# Mutating a minibinder against a Lacticaseibacillus pantheris DUF3862 domain-containing protein

Target sequence: MKTDRKNDITLDAYNKITTSTSYDDVNKQLGEPNSINESVFSGTTTLIAVYMNKDMTQFATITFTNNAVSSKTETNLK

Starting binder: QYRFYLRPPEEDEPEVPLDEDAIQAGVDFLRANGYDEHADELPDAIRKSKYPKEYAVIVAGLAQAAEGLSEEAARQARNQVDYLLREVQ

Computed backbone of the complex, before any changes:
Amino acid sequence: MKTDRKNDITLDAYNKITTSTSYDDVNKQLGEPNSINESVFSGTTTLIAVYMNKDMTQFATITFTNNAVSSKTETNLK
Amino acid sequence: QYRFYLRPPEEDEPEVPLDEDAIQAGVDFLRANGYDEHADELPDAIRKSKYPKEYAVIVAGLAQAAEGLSEEAARQARNQVDYLLREVQ
């Protein structure tokens, strides 16, 4: 119920995120993102969500095209 | 249309050093995409912002997101960094 303000993302959890997973389903797996940037161009919505661990050198960035994971990157996840 | 949201950090969290590598990643991204003036402004804008530690990570995340994207999605990521710079100023 209560959303954690800091994430505890492992590399294994990140690796299990698959293309086309919905935004809500990613958040169930990783927790709520610390930030989102969303833009709409030519009818396409691109949402980029950043999930930061308590060690803020560790973070994941998940990109959603029209609510579906289209790419992901990570830095320093373990 | 553009929307940005940042969850405010908790007051009792430990002090975390500012990630200079993350800022540089944002600078390099903007410069590589022809946004030289924004690249010059970004470090100061982040350091003077209300949440410099978070904005540094966000900018790095947006820059990394653009590397693996199609041309259209990369363009949107570039625009999102530009909008973020305006938001933090």
């Amino acid at each position: 119920m209560k959303t954690d303000r800091k994430n505890d993302i492992t590399l294994d959890a990140y690796n299990k995120i698959t293309t086309s997973t919905s935004y809500d389903d990613v958040n169930k797996q990783l927790g709520e993102p610390n930030s989102i940037n969303e833009s709409v161009f030519s009818g396409t919505t691109t949402l980029i969500a950043v999930y930061m661990n308590k060690d803020m050198t560790q973070f994941a960035t998940i990109t959603f095209t029209n609510n579906a994971v289209s790419s992901k990157t990570e830095t320093n996840l373990k | 249309q553009y929307r940005f949201y940042l969850r405010p950090p908790e007051e009792d969290e430990p002090e975390v050093p500012l990630d200079e590598d993350a800022i540089q990643a944002g600078v390099d991204f903007l410069r590589a995409n022809g946004y030289d003036e924004h690249a010059d402004e970004l470090p100061d804008a982040i350091r003077k912002s209300k949440y410099p530690k978070e904005y540094a990570v966000i900018v790095a995340g947006l820059a990394q997101a653009a590397e693996g994207l199609s041309e259209e999605a990369a363009r949107q990521a570039r625009n999102q960094v530009d909008y973020l710079l305006r938001e933090v100023q």

All structures and outcomes here are computed predictions, and none has been tested by experiment.

## Mutant 1

Changing the binder's Asp19 to Leu and Ile58 to Asp is predicted to be very harmful, and the mutant cannot be placed reliably on the target. Asp19, in a loop, only grazes target Thr57, whereas Ile58 in helix 3 rests against target Ser35 and Met52. Burying a charge there is the likelier problem, though the mutations are not tested separately. The starting design remains the running best.

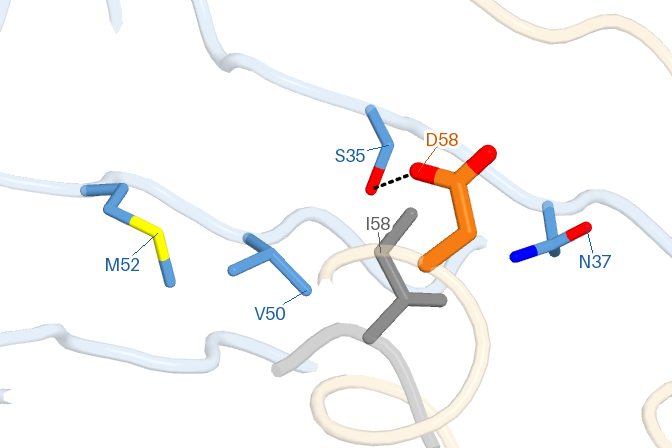
Binder Ile58 to Asp near target Ser35, Asn37, Val50 and Met52, with the old side chain gray, the new one orange and target residues blue. Each close-up shows one of several predicted models, with close polar atoms joined by dashes; the text goes by what most predictions agree on, which may be fewer bonds.

## Mutant 2

Gln64 to Leu with Gln80 to Pro is computed to be strongly unfavorable, leaving the binding mode uncertain. In the running best, Gln64 in helix 3 hydrogen-bonds to target Thr75, and Gln80 in helix 4 to target Ser39 and the Asn37 backbone. Neither new side chain can make such bonds, and proline may also distort the helix. Both are discarded.

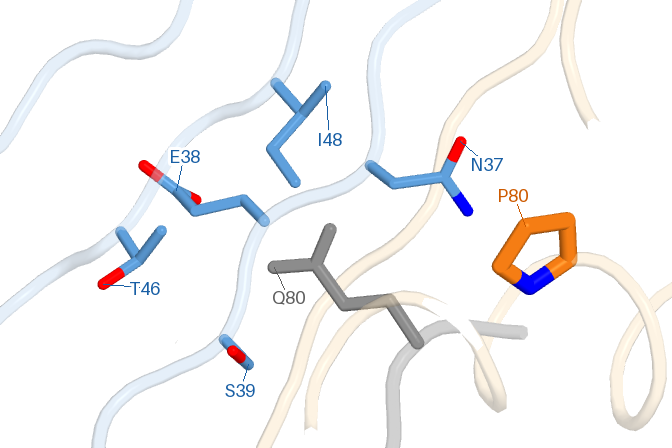
Binder Gln80 to Pro, laid onto the earlier design's pose, with target Asn37, Glu38, Ser39, Thr46 and Ile48.

## Mutant 3

Ala77 to Gly is predicted to be harmless, but brings no gain. This helix 4 alanine only brushes target Ile48, and glycine has no lasting contact, so the methyl group seems to contribute little. The running best keeps Ala77.

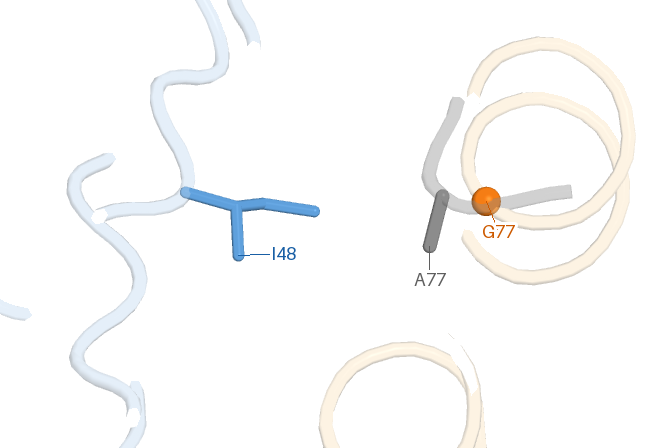
Binder Ala77 to Gly beside target Ile48.

## Mutant 4

With Tyr5 to Leu and Gln64 to Phe, predicted affinity falls sharply and no dependable pose emerges. Tyr5 in the binder's strand lies against target Ile36 and pairs with its backbone. Leucine could keep that pairing but offers less surface, while phenylalanine cannot reproduce the bond from Gln64 to target Thr75. Either could be responsible, and neither is kept.

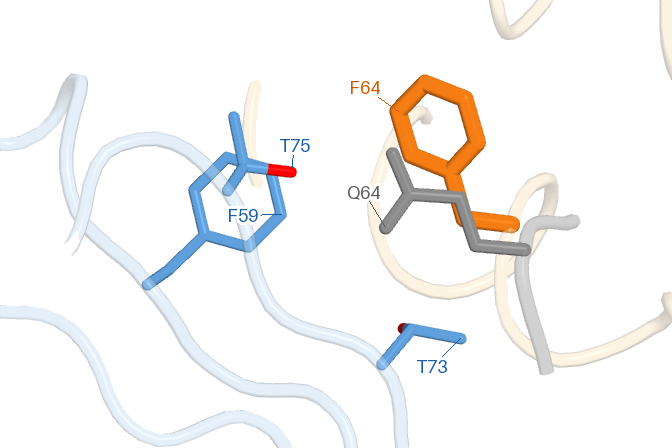
Binder Gln64 to Phe with target Phe59, Thr73 and Thr75.

## Mutant 5

Leu84 to Lys is predicted to destabilize the complex severely, so that no clear docking is found. Leu84 in helix 4 has no persistent target contact, and the interface therefore does not explain the result. A charge here may disturb the binder's own hydrophobic packing. Leucine stays.

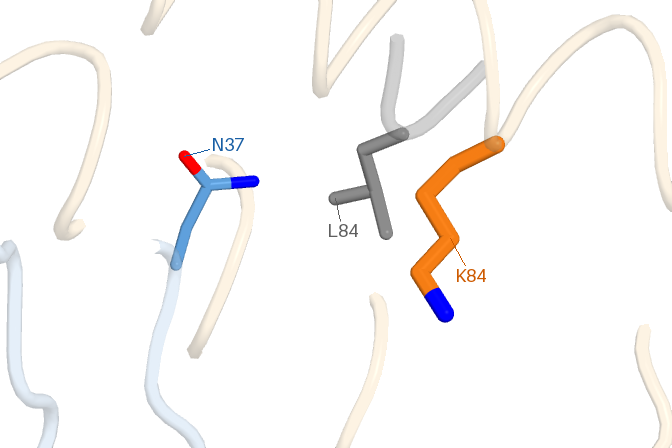
Binder Leu84 to Lys with target Asn37.

## Mutant 6

Gly61 to Leu is predicted to diminish binding greatly, and the binder loses its defined placement. Gly61 in helix 3 just reaches target Phe59 and Thr61. Having no side chain probably lets the helix lie close to the target's sheet, with no room for leucine. The running best is unchanged.

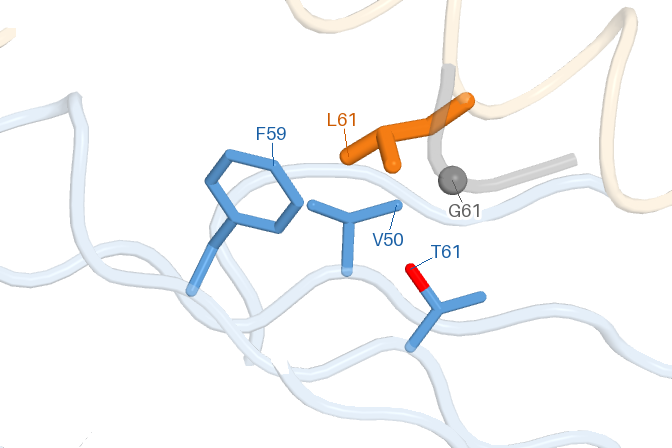
Binder Gly61 to Leu facing target Val50, Phe59 and Thr61.

## Mutant 7

Gln1 to Glu together with Glu54 to Arg is predicted to boost binding. The binder's first residue keeps its backbone hydrogen bond to target Val40 but no longer nestles against it. In helix 3, Arg54 lies against target Met52 and Met56, as glutamate did. Elsewhere, binder Gln80 gains a hydrogen bond to target Asn37, while binder Arg7 loses one to the target Glu32 backbone and binder Glu10 leaves target Arg5.

The charge reversal at 54 may suit nearby acidic target residues, but the credit cannot be divided between the mutations. Both enter the running best.

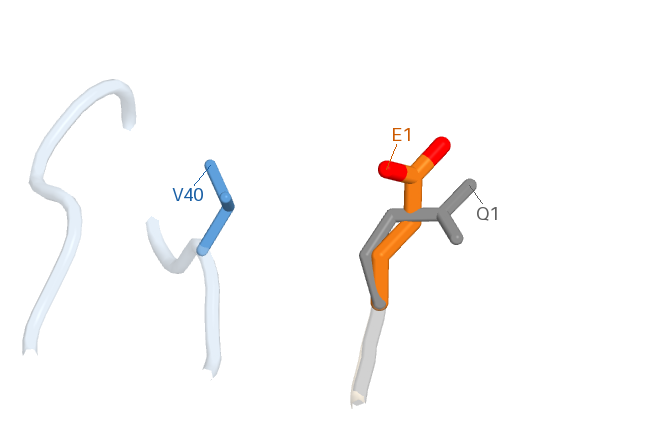
Binder Gln1 to Glu beside target Val40.

## Mutant 8

Glu13 to Phe and Glu72 to Ser are jointly computed to be highly unfavorable. Loop residue 13 goes from no regular contact to glancing ones with target Lys54 and Met56. In helix 4, Glu72 hydrogen-bonds to target Ser39 and leans on Thr46, while the shorter serine does neither. That loss plausibly matters most, although binder Gln64 also slips off target Phe59. The pair is dropped.

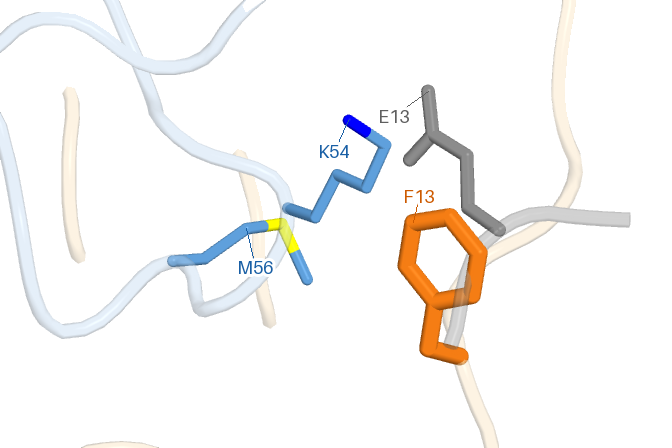
Binder Glu13 to Phe near target Lys54 and Met56, with the old binder laid onto the new pose.

## Mutant 9

Predicted affinity falls with Glu1 to Asp and Val16 to Phe. Asp1 preserves the backbone bond to target Val40. In the loop, Val16 touches target Met56, but the larger ring meets target Lys54 and Asp55 instead, perhaps poorer partners for a nonpolar group. Binder Gln80 also trades its bond to target Asn37 for bonds to Ser39 and the Thr46 backbone. Neither mutation is carried forward.

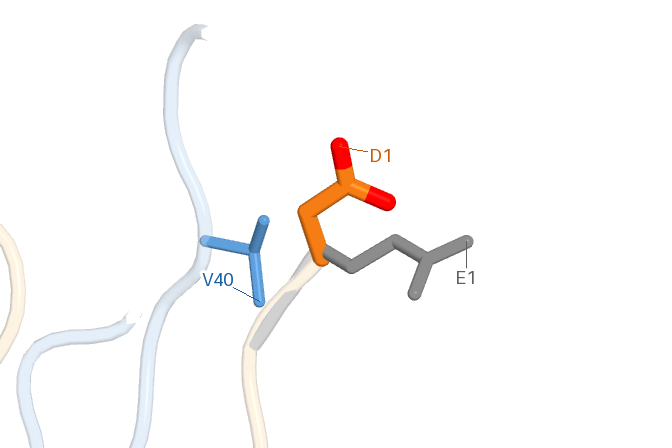
Binder Glu1 to Asp beside target Val40.

## Mutant 10

Ala65 to Tyr plus Gln76 to Tyr is predicted to be very harmful. In helix 3, Tyr65 extends alanine's contact with target Ile48 to Thr46 and Thr63. In helix 4, Tyr76 gives up glutamine's hydrogen bonds to target Ser39 and the Thr46 backbone, bonding to the Asn37 backbone instead. Binder Gln64 gains a bond to target Thr61 but leaves Phe59, and binder Leu62 leaves target Ile48. The rings may crowd a closely fitted surface, and neither is retained.

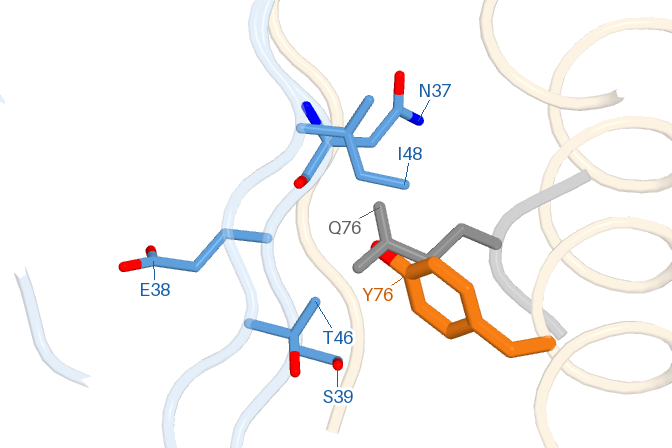
Binder Gln76 to Tyr among target Asn37, Glu38, Ser39, Thr46 and Ile48.

## Mutant 11

Gln80 to Phe is predicted to stabilize the complex. The helix 4 glutamine's hydrogen bond to target Asn37 disappears, and the ring only skims that residue. New contacts arise elsewhere: binder Tyr2 with target Asn37, binder Phe4 with target Ser35, and binder Arg75 with target Phe41. The benefit thus seems indirect, perhaps through better seating of the strand and helix. Phe80 joins the running best.

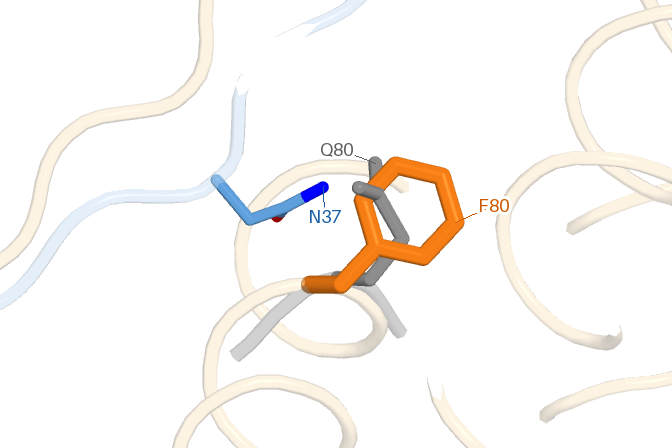
Binder Gln80 to Phe beside target Asn37.

## Mutant 12

Arg7 to Pro with Asp12 to Asn is predicted to diminish binding substantially. Loop residue 12 stays clear of the target in both forms. Arg7, just past the strand, pairs with the backbone of target Asn34 and hydrogen-bonds to the backbones of Thr3, Asp4 and Glu32. Proline, which has no amide hydrogen to donate, keeps only faint contact with target Pro33 and Asn34, making it the likelier cause. The contacts gained by binder Phe4 and Arg75 vanish too, and the mutant is set aside.

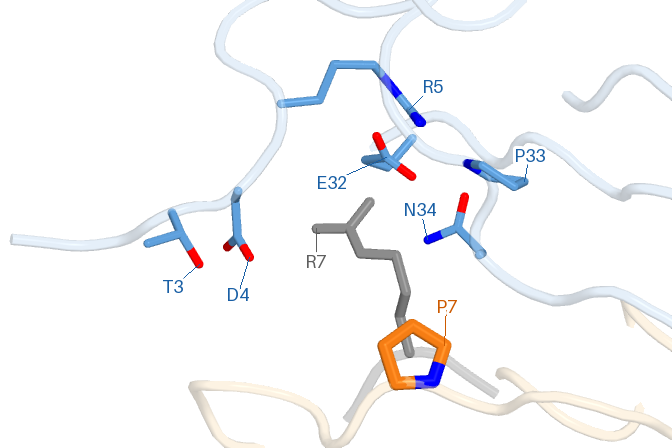
Binder Arg7 to Pro with target Thr3, Asp4, Arg5, Glu32, Pro33 and Asn34.

## Mutant 13

Ala60 to Met leaves predicted affinity about level. Methionine in helix 3 settles against target Phe59, which alanine scarcely reaches. However, binder Arg54 loses a salt bridge with target Asp4 that the running best has, and binder Gln64 loses a hydrogen bond to target Thr73. These effects may cancel, and Ala60 stays.

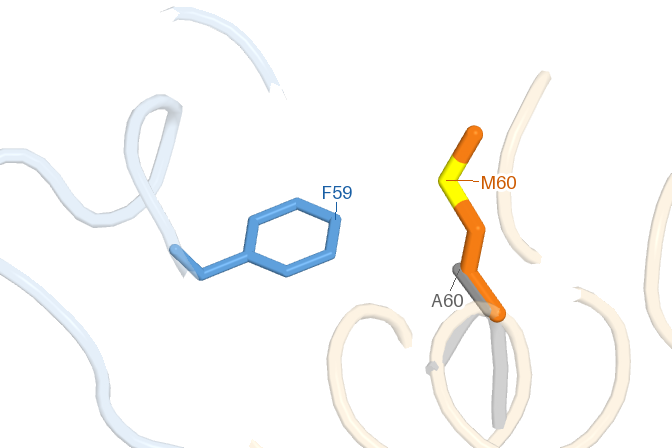
Binder Ala60 to Met against target Phe59.

## Mutant 14

Ala66 to Gly combined with Gly68 to Ala is computed to be favorable. Both lie in helix 3. Position 66 has no sustained target contact before or after, and the new methyl at 68 adds only a light touch on target Ser71. Such a small contact hardly explains the gain, which may reflect a shift in the helix's shape. Both mutations pass into the running best.

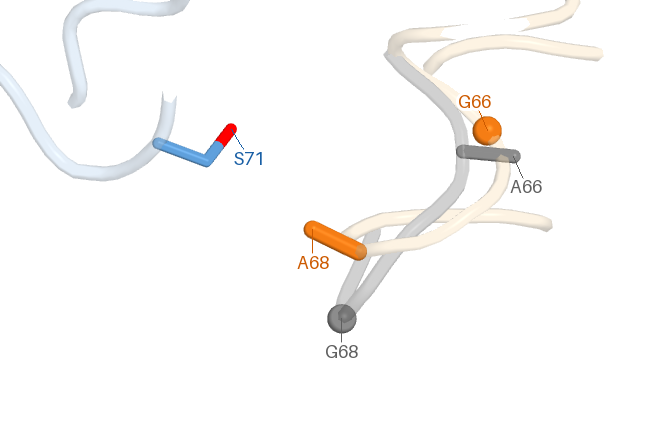
Binder Gly68 to Ala and Ala66 to Gly, with target Ser71.

## Mutant 15

Arg3 to Gln is predicted to be neutral. This strand residue loses its salt bridge and side-chain packing with target Glu38 but keeps the backbone hydrogen bond, suggesting that strand pairing matters more here than charge. The running best retains Arg3.

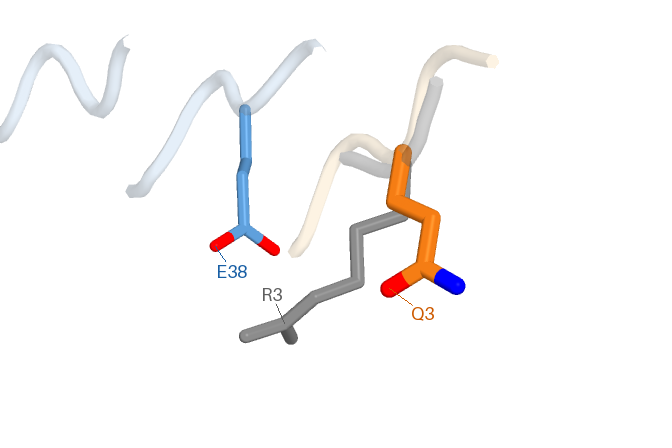
Binder Arg3 to Gln beside target Glu38.

## Mutant 16

With Arg7 to Phe, predicted binding hardly changes. The ring keeps arginine's contacts with target Glu32 and Asn34 and adds Pro33, Ser35 and Ile36. Unlike proline, it also preserves the backbone bond to Asn34, which may be the main requirement at this position. Arg7 stays.

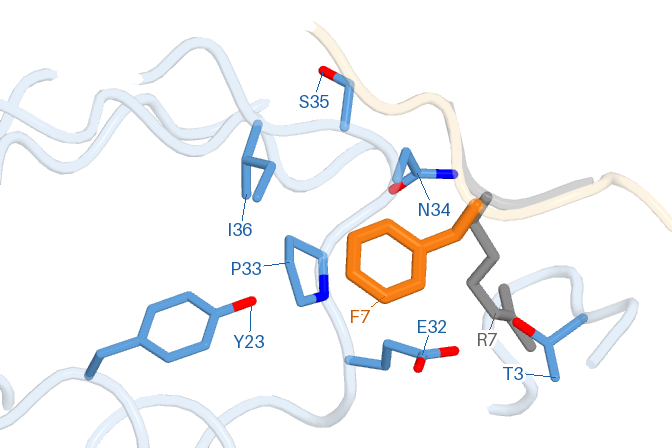
Binder Arg7 to Phe with target Thr3, Tyr23, Glu32, Pro33, Asn34, Ser35 and Ile36.

## What the predictions favor

The best design overall is mutant 14, carrying Gln1 to Glu, Glu54 to Arg, Ala66 to Gly, Gly68 to Ala and Gln80 to Phe. Its interface is modelled with confidence, and its predicted binding is far better than the starting design's.

Final binder: EYRFYLRPPEEDEPEVPLDEDAIQAGVDFLRANGYDEHADELPDAIRKSKYPKRYAVIVAGLAQAGEALSEEAARQARNFVDYLLREVQ

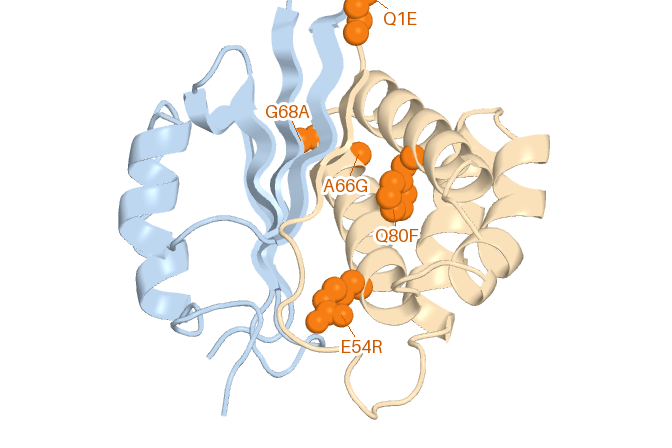
The final complex, with the target pale blue, the binder pale orange and side chains that differ from the start as orange spheres.

The predictions favor a binder that pairs with the target's edge strand, with binder residues 1, 3, 5 and 7 bonding to the backbones of target Val40, Glu38, Ile36 and Asn34. Side chains can vary at 3 and 7, provided the pairing survives, so proline is best avoided.

On the target's sheet, they favor nonpolar binder residues: Val57 and Ile58 at target Met52, and Leu62 and a small Ala65 at target Ile48, with glycine at binder position 61. Polar binder side chains border this patch, with Gln64 bonding to target Thr73 and Thr75, Glu72 and Gln76 to target Ser39, and Arg54 pairing with target Asp4. Support for these choices comes mostly from paired mutations or contacts alone.

Single mutations give the clearest guidance: phenylalanine is preferred to glutamine at binder position 80, while bulk at 61 and lysine at 84 are strongly disfavored. Charge at 58 and large rings at 65 and 76 also look risky. Extra contact alone, as with Met60 or Phe7, brings no predicted gain.